The target is a KH type-2 domain-containing protein from Gnathostomata.

Target sequence: MAVQISKKRKFVADGIFKAELNEFLTRELAEDGYSGVEVRVTPTRTEIIILATRTQNVLGEKGRRIRELTAVVQKRFGFPEGSVEQRA

Starting nanobody, numbered sequentially along the chain: QLQLVESGGGLVQPGGSLRLSCEASGFTVSNRVMYWYRQAPGKQRELVAFIDRRGTTDYADSVKGRFTISRDNAKNTVYLQMNSLRPEDTAIYYCVTDDFDDDGRTEYWGKGTPVTVSS

Co-folded model of the target and the binder:
């Protein structure tokens, strides 16, 4: 049985998402030494790896800032809940 | 107890304006990302706008230039100023936020305020 690829997975695979995500993160993390983003798509979720010099600021206390940023990305780009993970 | 109460919806003609309010209790609006969503009948919920803790805003392409999200920290209230309204803006509008504890996320939605744009 073939697994049906969702529109969100195709959007991520097309690279347009990466360009839009990079523009968004540049604005959001301008004060944190943001230098780029890597996107990896797995069969179960999309992993977003943030490159920034002030990683503790990106993480926030008990990881709350990066979890909030993950929720913003999920909502902004229309991912299902739990399908996106971000790391610094 | 975390609550979000929307108001300000109503019936308005195309080209008109409305200001929606979201009064929050149980938390401080400036300490979180606050969102406006909308849902038209038979459609999926869609993000309209958000304002982050620093006051930085972003908007769906369909509303850019017409809608403005803002907040009044003294009233613990988030606003959505909607100008140049169109029939396709007809929806129930929801105020939304996330609450994060040490290991979990809970998404809170208000009950919504209906907006109808019709001649």
């Amino acid at each position: 049985m073939a697994v049906q690829i969702s529109k969100k997975r195709k959007f991520v695979a097309d690279g347009i998402f990466k360009a839009e995500l990079n523009e968004f993160l540049t604005r959001e993390l301008a004060e944190d030494g943001y230098s780029g983003v890597e996107v990896r798509v797995t069969p179960t979720r999309t992993e977003i790896i943030i490159l920034a010099t002030r990683t503790q600021n990106v993480l926030g206390e008990k990881g709350r800032r990066i979890r909030e940023l993950t929720a913003v990305v999920q909502k902004r780009f229309g991912f299902p809940e739990g399908s996106v993970e971000q790391r610094a | 107890q975390l609550q979000l109460v929307e108001s300000g919806g109503g019936l308005v003609q195309p080209g008109g304006s409305l200001r929606l309010s979201c009064e929050a209790s149980g938390f401080t609006v400036s300490n979180r990302v606050m969102y406006w969503y909308r849902q038209a009948p038979g459609k999926q919920r869609e993000l309209v706008a958000f304002i982050d803790r620093r006051g930085t805003t972003d908007y769906a392409d369909s509303v850019k230039g017409r809608f403005t999200i803002s907040r009044d920290n003294a009233k613990n209230t988030v606003y959505l100023q909607m100008n140049s309204l169109r029939p396709e803006d007809t929806a129930i509008y929801y105020c939304v936020t996330d609450d994060f504890d040490d290991d979990g996320r809970t998404e809170y939605w208000g009950k919504g305020t209906p907006v109808t744009v019709s001649s």

All structures and binding outcomes here are computed predictions, not laboratory measurements.

Looking at the binder swaps R to G at position 54, D to K at position 98 and D to T at position 102, the predicted verdict is strongly unfavorable against the starting design, which serves as the reference. In the reference, binder R54 hydrogen-bonds to the backbone of target E28, D98 forms a salt bridge with target K75, and D102 pairs with target K62 and R64. The variant has no reliable pose. Placing a lysine opposite target K75 plausibly turns attraction into repulsion, although the three effects cannot be separated.

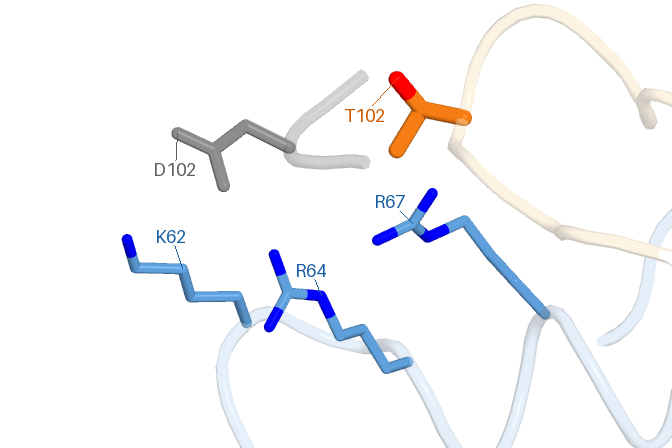
D to T at position 102 is overlaid on the reference pose, with the old side chain gray, the new one orange and target K62, R64 and R67 blue. These views use one predicted model apiece and draw its polar contacts as dashes; the text goes by what most predictions agree on, which may be fewer bonds.

In comparison to the reference, the binder carrying R to G at position 54 and R to L at position 105 shows a large loss of predicted affinity. Binder R105 originally hydrogen-bonds to target Q74 while lying near the like charge of target K75. Leucine would relieve that repulsion, but neither new residue can supply its predecessor's side-chain hydrogen bond. No dependable complex emerges.

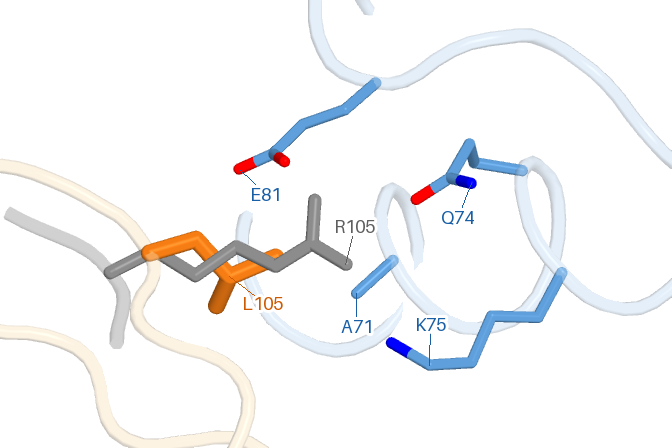
R to L at position 105 is overlaid on the reference pose beside target A71, Q74, K75 and E81.

The variant with F to Y at position 100 and E to Y at position 107 has sharply decreased predicted affinity relative to the reference. Both sites lie in the binder's CDR3 loop, where F100 rests against target R67 and E68 and E107 forms a salt bridge with target K75. The variant's placement is uncertain, so the lost charge pair and the added hydroxyl at position 100 are both possible causes.

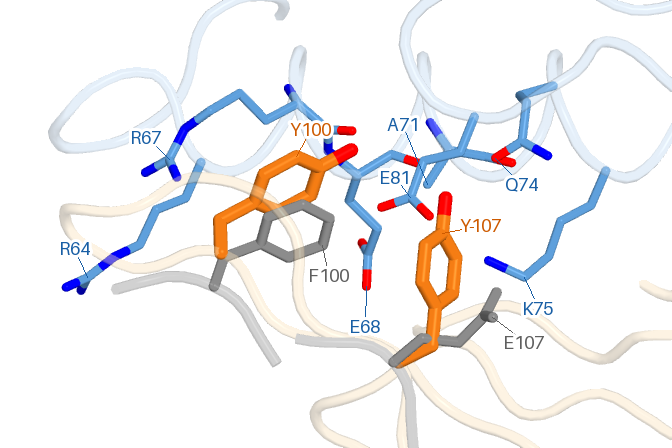
E to Y at position 107 and F to Y at position 100 are overlaid on the reference pose near target R67, E68 and K75.

There is reason to expect that V to I at position 33, R to P at position 53 and R to G at position 54 together make binding much weaker. In CDR1, V33 contacts target E68 and V72 and makes a backbone hydrogen bond to the former, while binder R53 pairs with the same glutamate. The variant cannot be placed with confidence. Extra bulk at position 33, or an adjacent proline and glycine reshaping CDR2, may disturb this patch.

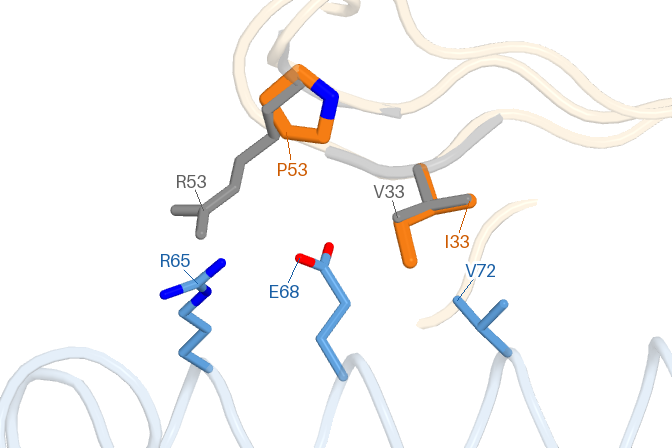
V to I at position 33 and R to P at position 53 are overlaid on the reference pose near target R65, E68 and V72.

For D to E at position 98, D to I at position 102 and D to S at position 103, the computed verdict is strongly unfavorable. Glutamate keeps the charge facing target K75 but lengthens its reach, and isoleucine cannot pair with target K62 or R64. Binder D103 only grazes target R67. With no trustworthy pose, a poorer charge match to this basic surface remains an inference.

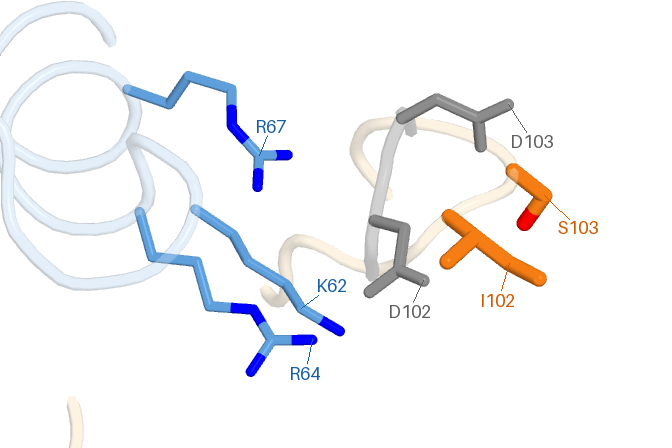
D to I at position 102 and D to S at position 103 are overlaid on the reference pose near target K62, R64 and R67.

Compared with the reference, the binder carrying D to N at position 52 and R to E at position 54 shows a steep loss of modelled affinity. Binder D52 sits near the like charge of target E28, whose backbone accepts a hydrogen bond from binder R54. Asparagine removes one acid, but glutamate adds another nearby and cannot donate that bond, which may explain why no clear pose results.

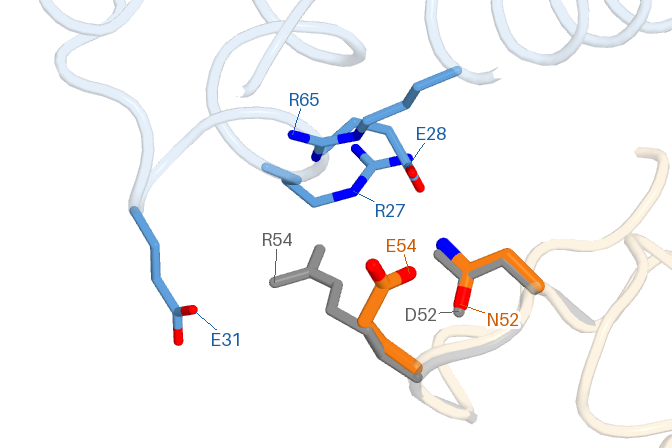
R to E at position 54 and D to N at position 52 are overlaid on the reference pose near target R27, E28, E31 and R65.

With Y to W at position 35, D to R at position 52 and F to L at position 100, predicted affinity falls far below the reference. Binder Y35 originally lies against target V72 and K75, and F100 against target R67 and E68. Arginine could in principle complement target E28, but it adds bulk while both aromatic contacts change shape. The resulting pose is too uncertain to distinguish these effects.

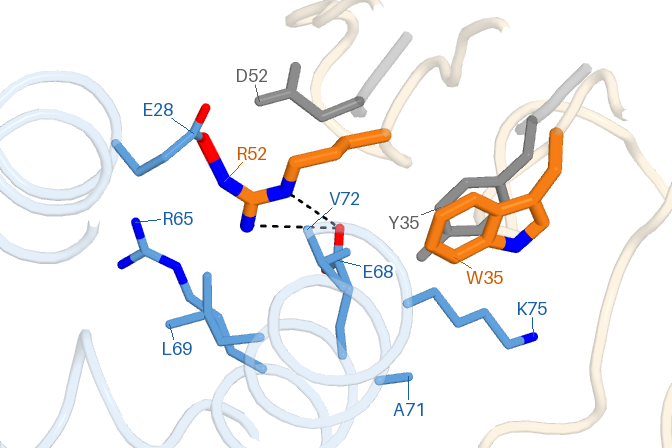
D to R at position 52 and Y to W at position 35 are shown with target residues including E28, V72 and K75.

Swapping V to W at position 96 and D to E at position 103 is expected to make binding much weaker. These CDR3 residues make only marginal contact in the reference, with target K75 and R67 respectively, yet the variant finds no convincing pose. The contacts do not explain the loss, though tryptophan may be too large for the base of the loop.

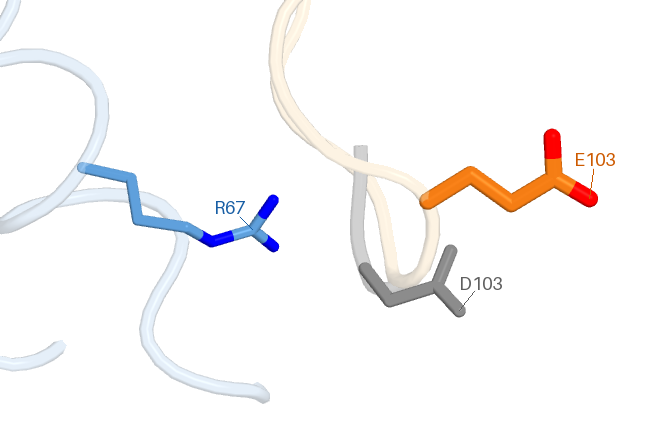
D to E at position 103 is overlaid on the reference pose beside target R67.

Looking at R to K at position 32 and F to H at position 100, the predicted verdict is strongly unfavorable. Binder R32 only brushes target E68, and lysine preserves its charge. Histidine is smaller and more polar than phenylalanine and may cover target R67 and E68 less well, but there is no reliable complex to confirm this.

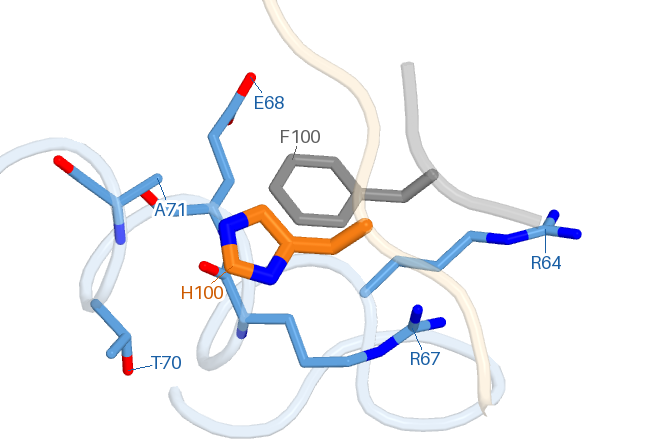
F to H at position 100 is overlaid on the reference pose near target R67, E68 and A71.

In comparison to the reference, the binder carrying D to K at position 52 and R to H at position 105 shows a large loss of predicted affinity. Each swap removes a like-charge pairing, with target E28 and K75 respectively, yet the variant's position is unresolved. Relieving repulsion appears insufficient, perhaps because histidine cannot reach target Q74 or lysine fits poorly.

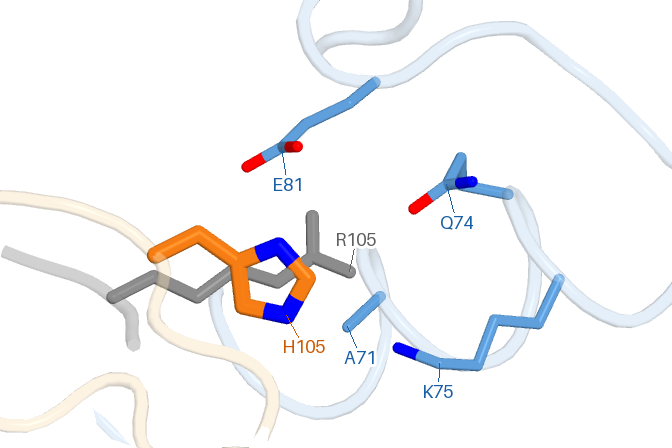
R to H at position 105 is overlaid on the reference pose near target A71, Q74, K75 and E81.

The variant with F to H at position 100 and R to H at position 105 has greatly decreased computed affinity relative to the reference. It alters both the ring against target R67 and E68 and the hydrogen-bond donor to target Q74, and yields no dependable pose. Both histidines recur from earlier losses, but neither is tested alone.

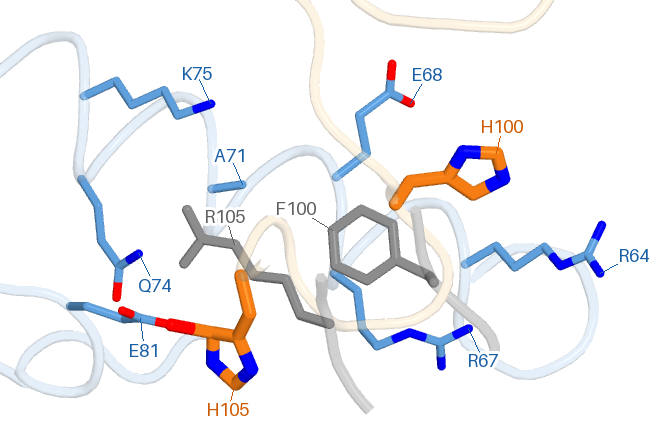
F to H at position 100 and R to H at position 105 are shown with target residues including R67, E68, Q74 and K75.

There is reason to expect that R to N at position 32, D to S at position 102 and R to N at position 105 make binding weaker. Binder N32 only grazes target R64, while S102 and N105 hold no steady contact, giving up the salt bridges to target K62 and R64 and the hydrogen bond to target Q74. Backbone hydrogen bonds from binder V33, D101 and G104 also disappear. New contacts, including one from the binder N31 backbone to target R64, apparently fail to compensate.

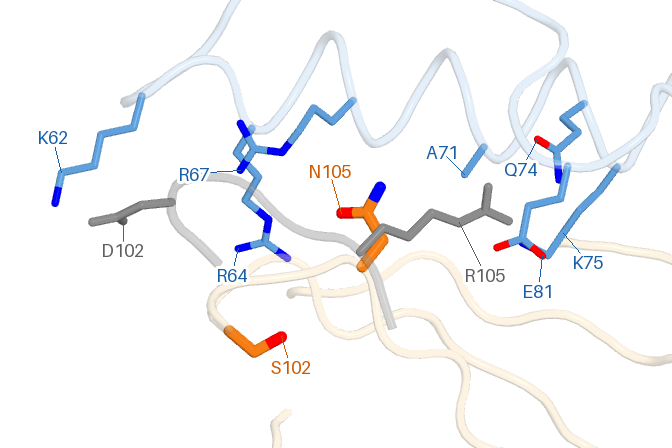
R to N at position 105 and D to S at position 102 are shown with target residues including K62, R64, Q74 and K75.

For Y to R at position 35, D to N at position 103 and R to S at position 105, the modelled verdict is strongly unfavorable. Arginine replaces the ring against target V72 and K75 with a charge that could repel that lysine. Serine is probably too short to reach target Q74, and asparagine removes an acid near target R67. No credible pose forms, and the starting design remains the reference.

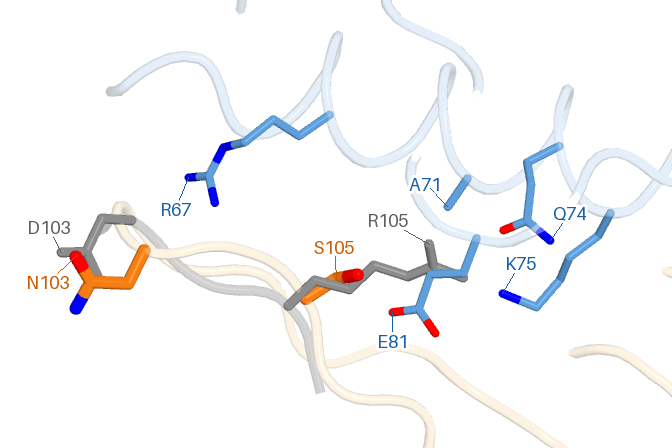
R to S at position 105 and D to N at position 103 are overlaid on the reference pose near target R67, Q74 and K75.

Compared with the reference, the binder carrying R to N at position 32 and R to P at position 53 shows a gain in predicted affinity. Binder N32 now hydrogen-bonds to target R64. P53 makes no steady contact, so a salt bridge to target E68 goes, along with a like-charge approach to target R65. Elsewhere, binder T56 settles against target F24 and E28 and hydrogen-bonds to the latter, while V33 loses target E68 and D102 loses its salt bridge to target K62. Both swaps also occur in losing variants, so their value seems to depend on context. This variant becomes the reference.

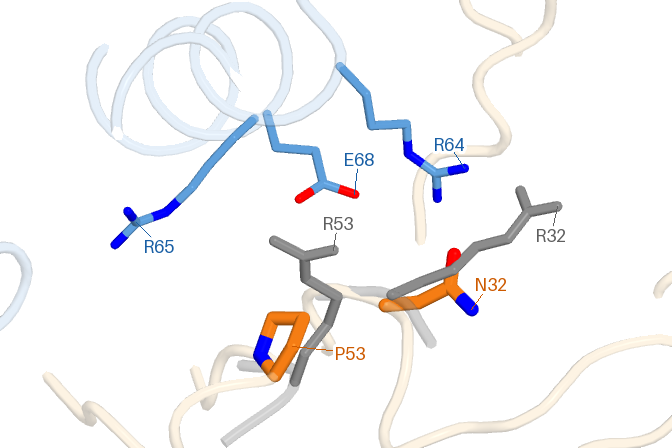
R to P at position 53 and R to N at position 32 are shown with target R64, R65 and E68.

With F to M at position 50 and D to S at position 101, predicted affinity drops sharply relative to the new reference. Binder M50 keeps contact with target F24 and V72 but not R76, and S101 loses the backbone hydrogen bond to target R67. The pose shifts, and binder T56 parts from target F24 and E28. The broad phenyl ring may help hold this orientation, though the CDR3 swap could also contribute.

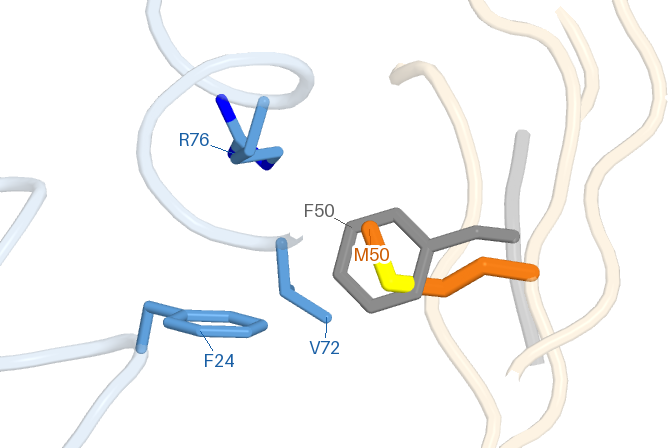
F to M at position 50 is shown with target F24, V72 and R76.

Swapping D to M at position 52, D to Y at position 101 and D to S at position 102 is expected to make binding stronger. Where binder D52 faces the like charge of target E28, M52 nestles against target F24, E28 and V72. Y101 trades a backbone hydrogen bond to target R67 for packing and a hydrogen bond with target R64. S102 makes no steady contact, but the aspartate it replaces is already marginal, and binder V33 regains contact with target E68. Added packing and reduced repulsion plausibly explain the joint gain, and all three swaps pass into the reference.

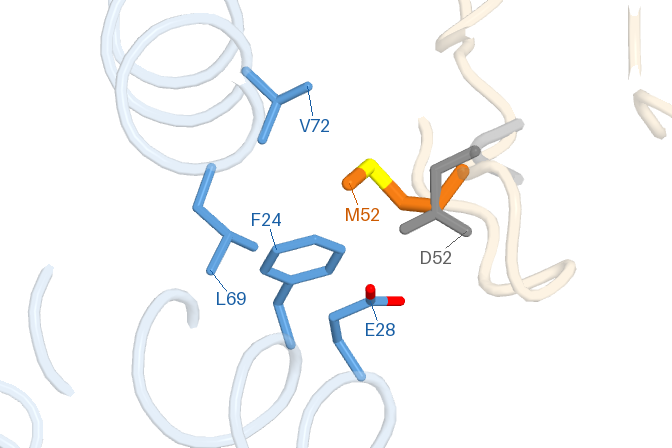
D to M at position 52 is shown with target F24, E28, L69 and V72.

Looking at Y to R at position 35, F to M at position 50 and D to G at position 58, the predicted verdict is strongly unfavorable. The variant removes two rings that together cover target F24, V72, K75 and R76, as well as the salt bridge from binder D58 to target R76. It has no reliable pose, consistent with stripping too much from the center of the interface.

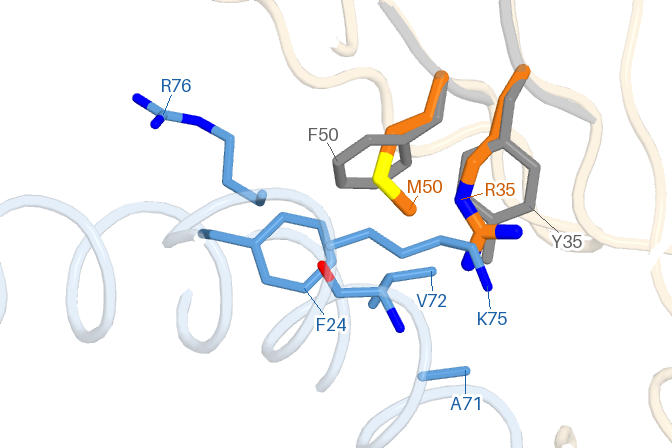
F to M at position 50 and Y to R at position 35 are overlaid on the reference pose near target F24, V72, K75 and R76.

In comparison to the reference, the binder carrying V to E at position 33, Y to W at position 59 and Y to W at position 101 shows a large loss of computed affinity. Binder E33 loses the valine's contacts with target E68 and V72, and W59 loses a glancing contact with target R76. The pose shifts, with binder W101 lying against target F79 instead of R64. Repulsion between the new glutamate and target E68 is one possible cause.

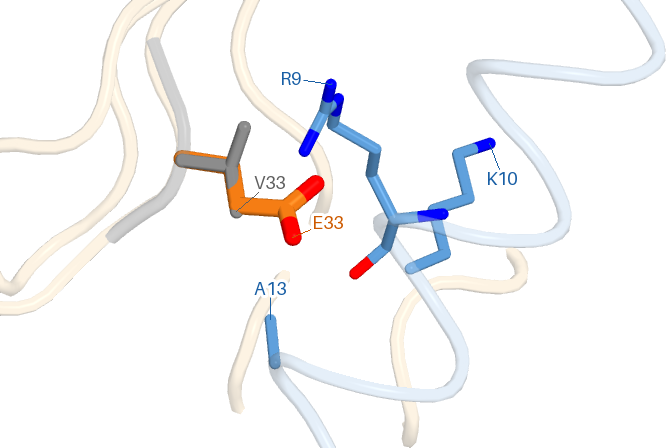
V to E at position 33 is shown with the old binder laid onto the new pose, beside target R9, K10 and A13.

The best design carries R to N at position 32, D to M at position 52, R to P at position 53, D to Y at position 101 and D to S at position 102. It is predicted to bind far better than the start, with a confidently modelled interface.

Final sequence: QLQLVESGGGLVQPGGSLRLSCEASGFTVSNNVMYWYRQAPGKQRELVAFIMPRGTTDYADSVKGRFTISRDNAKNTVYLQMNSLRPEDTAIYYCVTDDFYSDGRTEYWGKGTPVTVSS

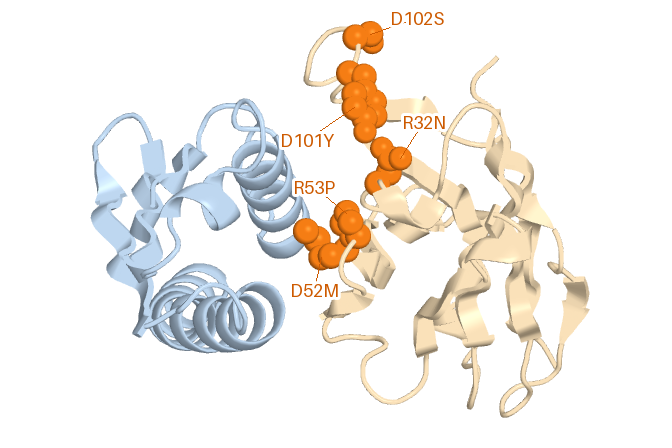
The whole final complex shows the target in pale blue, the binder in pale orange and side chains that differ from the start as orange spheres.

The predictions favor a binder that covers the target's helical patch around F24 and V72 with nonpolar side chains: valine at position 33, aromatic rings at 35 and 50, and methionine at 52. Around this center they favor acids opposite the target's basic residues, with binder D58 and D61 facing target R76, and D98 and E107 facing target K75. Target R64 is met by neutral hydrogen-bonding partners, binder N32 and Y101, while binder F100 covers target R67, E68 and A71.

At the edges, binder R54 and T56 hydrogen-bond to target E28, and R54 also pairs with target D32. Binder R105 reaches target Q74 and E81. Every variant replacing either arginine fares worse, so a nearby like charge alone is poor grounds for removing one. By contrast, the starting salt bridges at binder positions 53 and 102 appear dispensable in suitable combinations.

The predictions argue against positive charge at binder positions 35 and 98, acids at 33 and 54, charged side chains at 52, and replacement of the rings at 35, 50 and 100. Because every variant combines swaps, these single-position preferences remain inferences.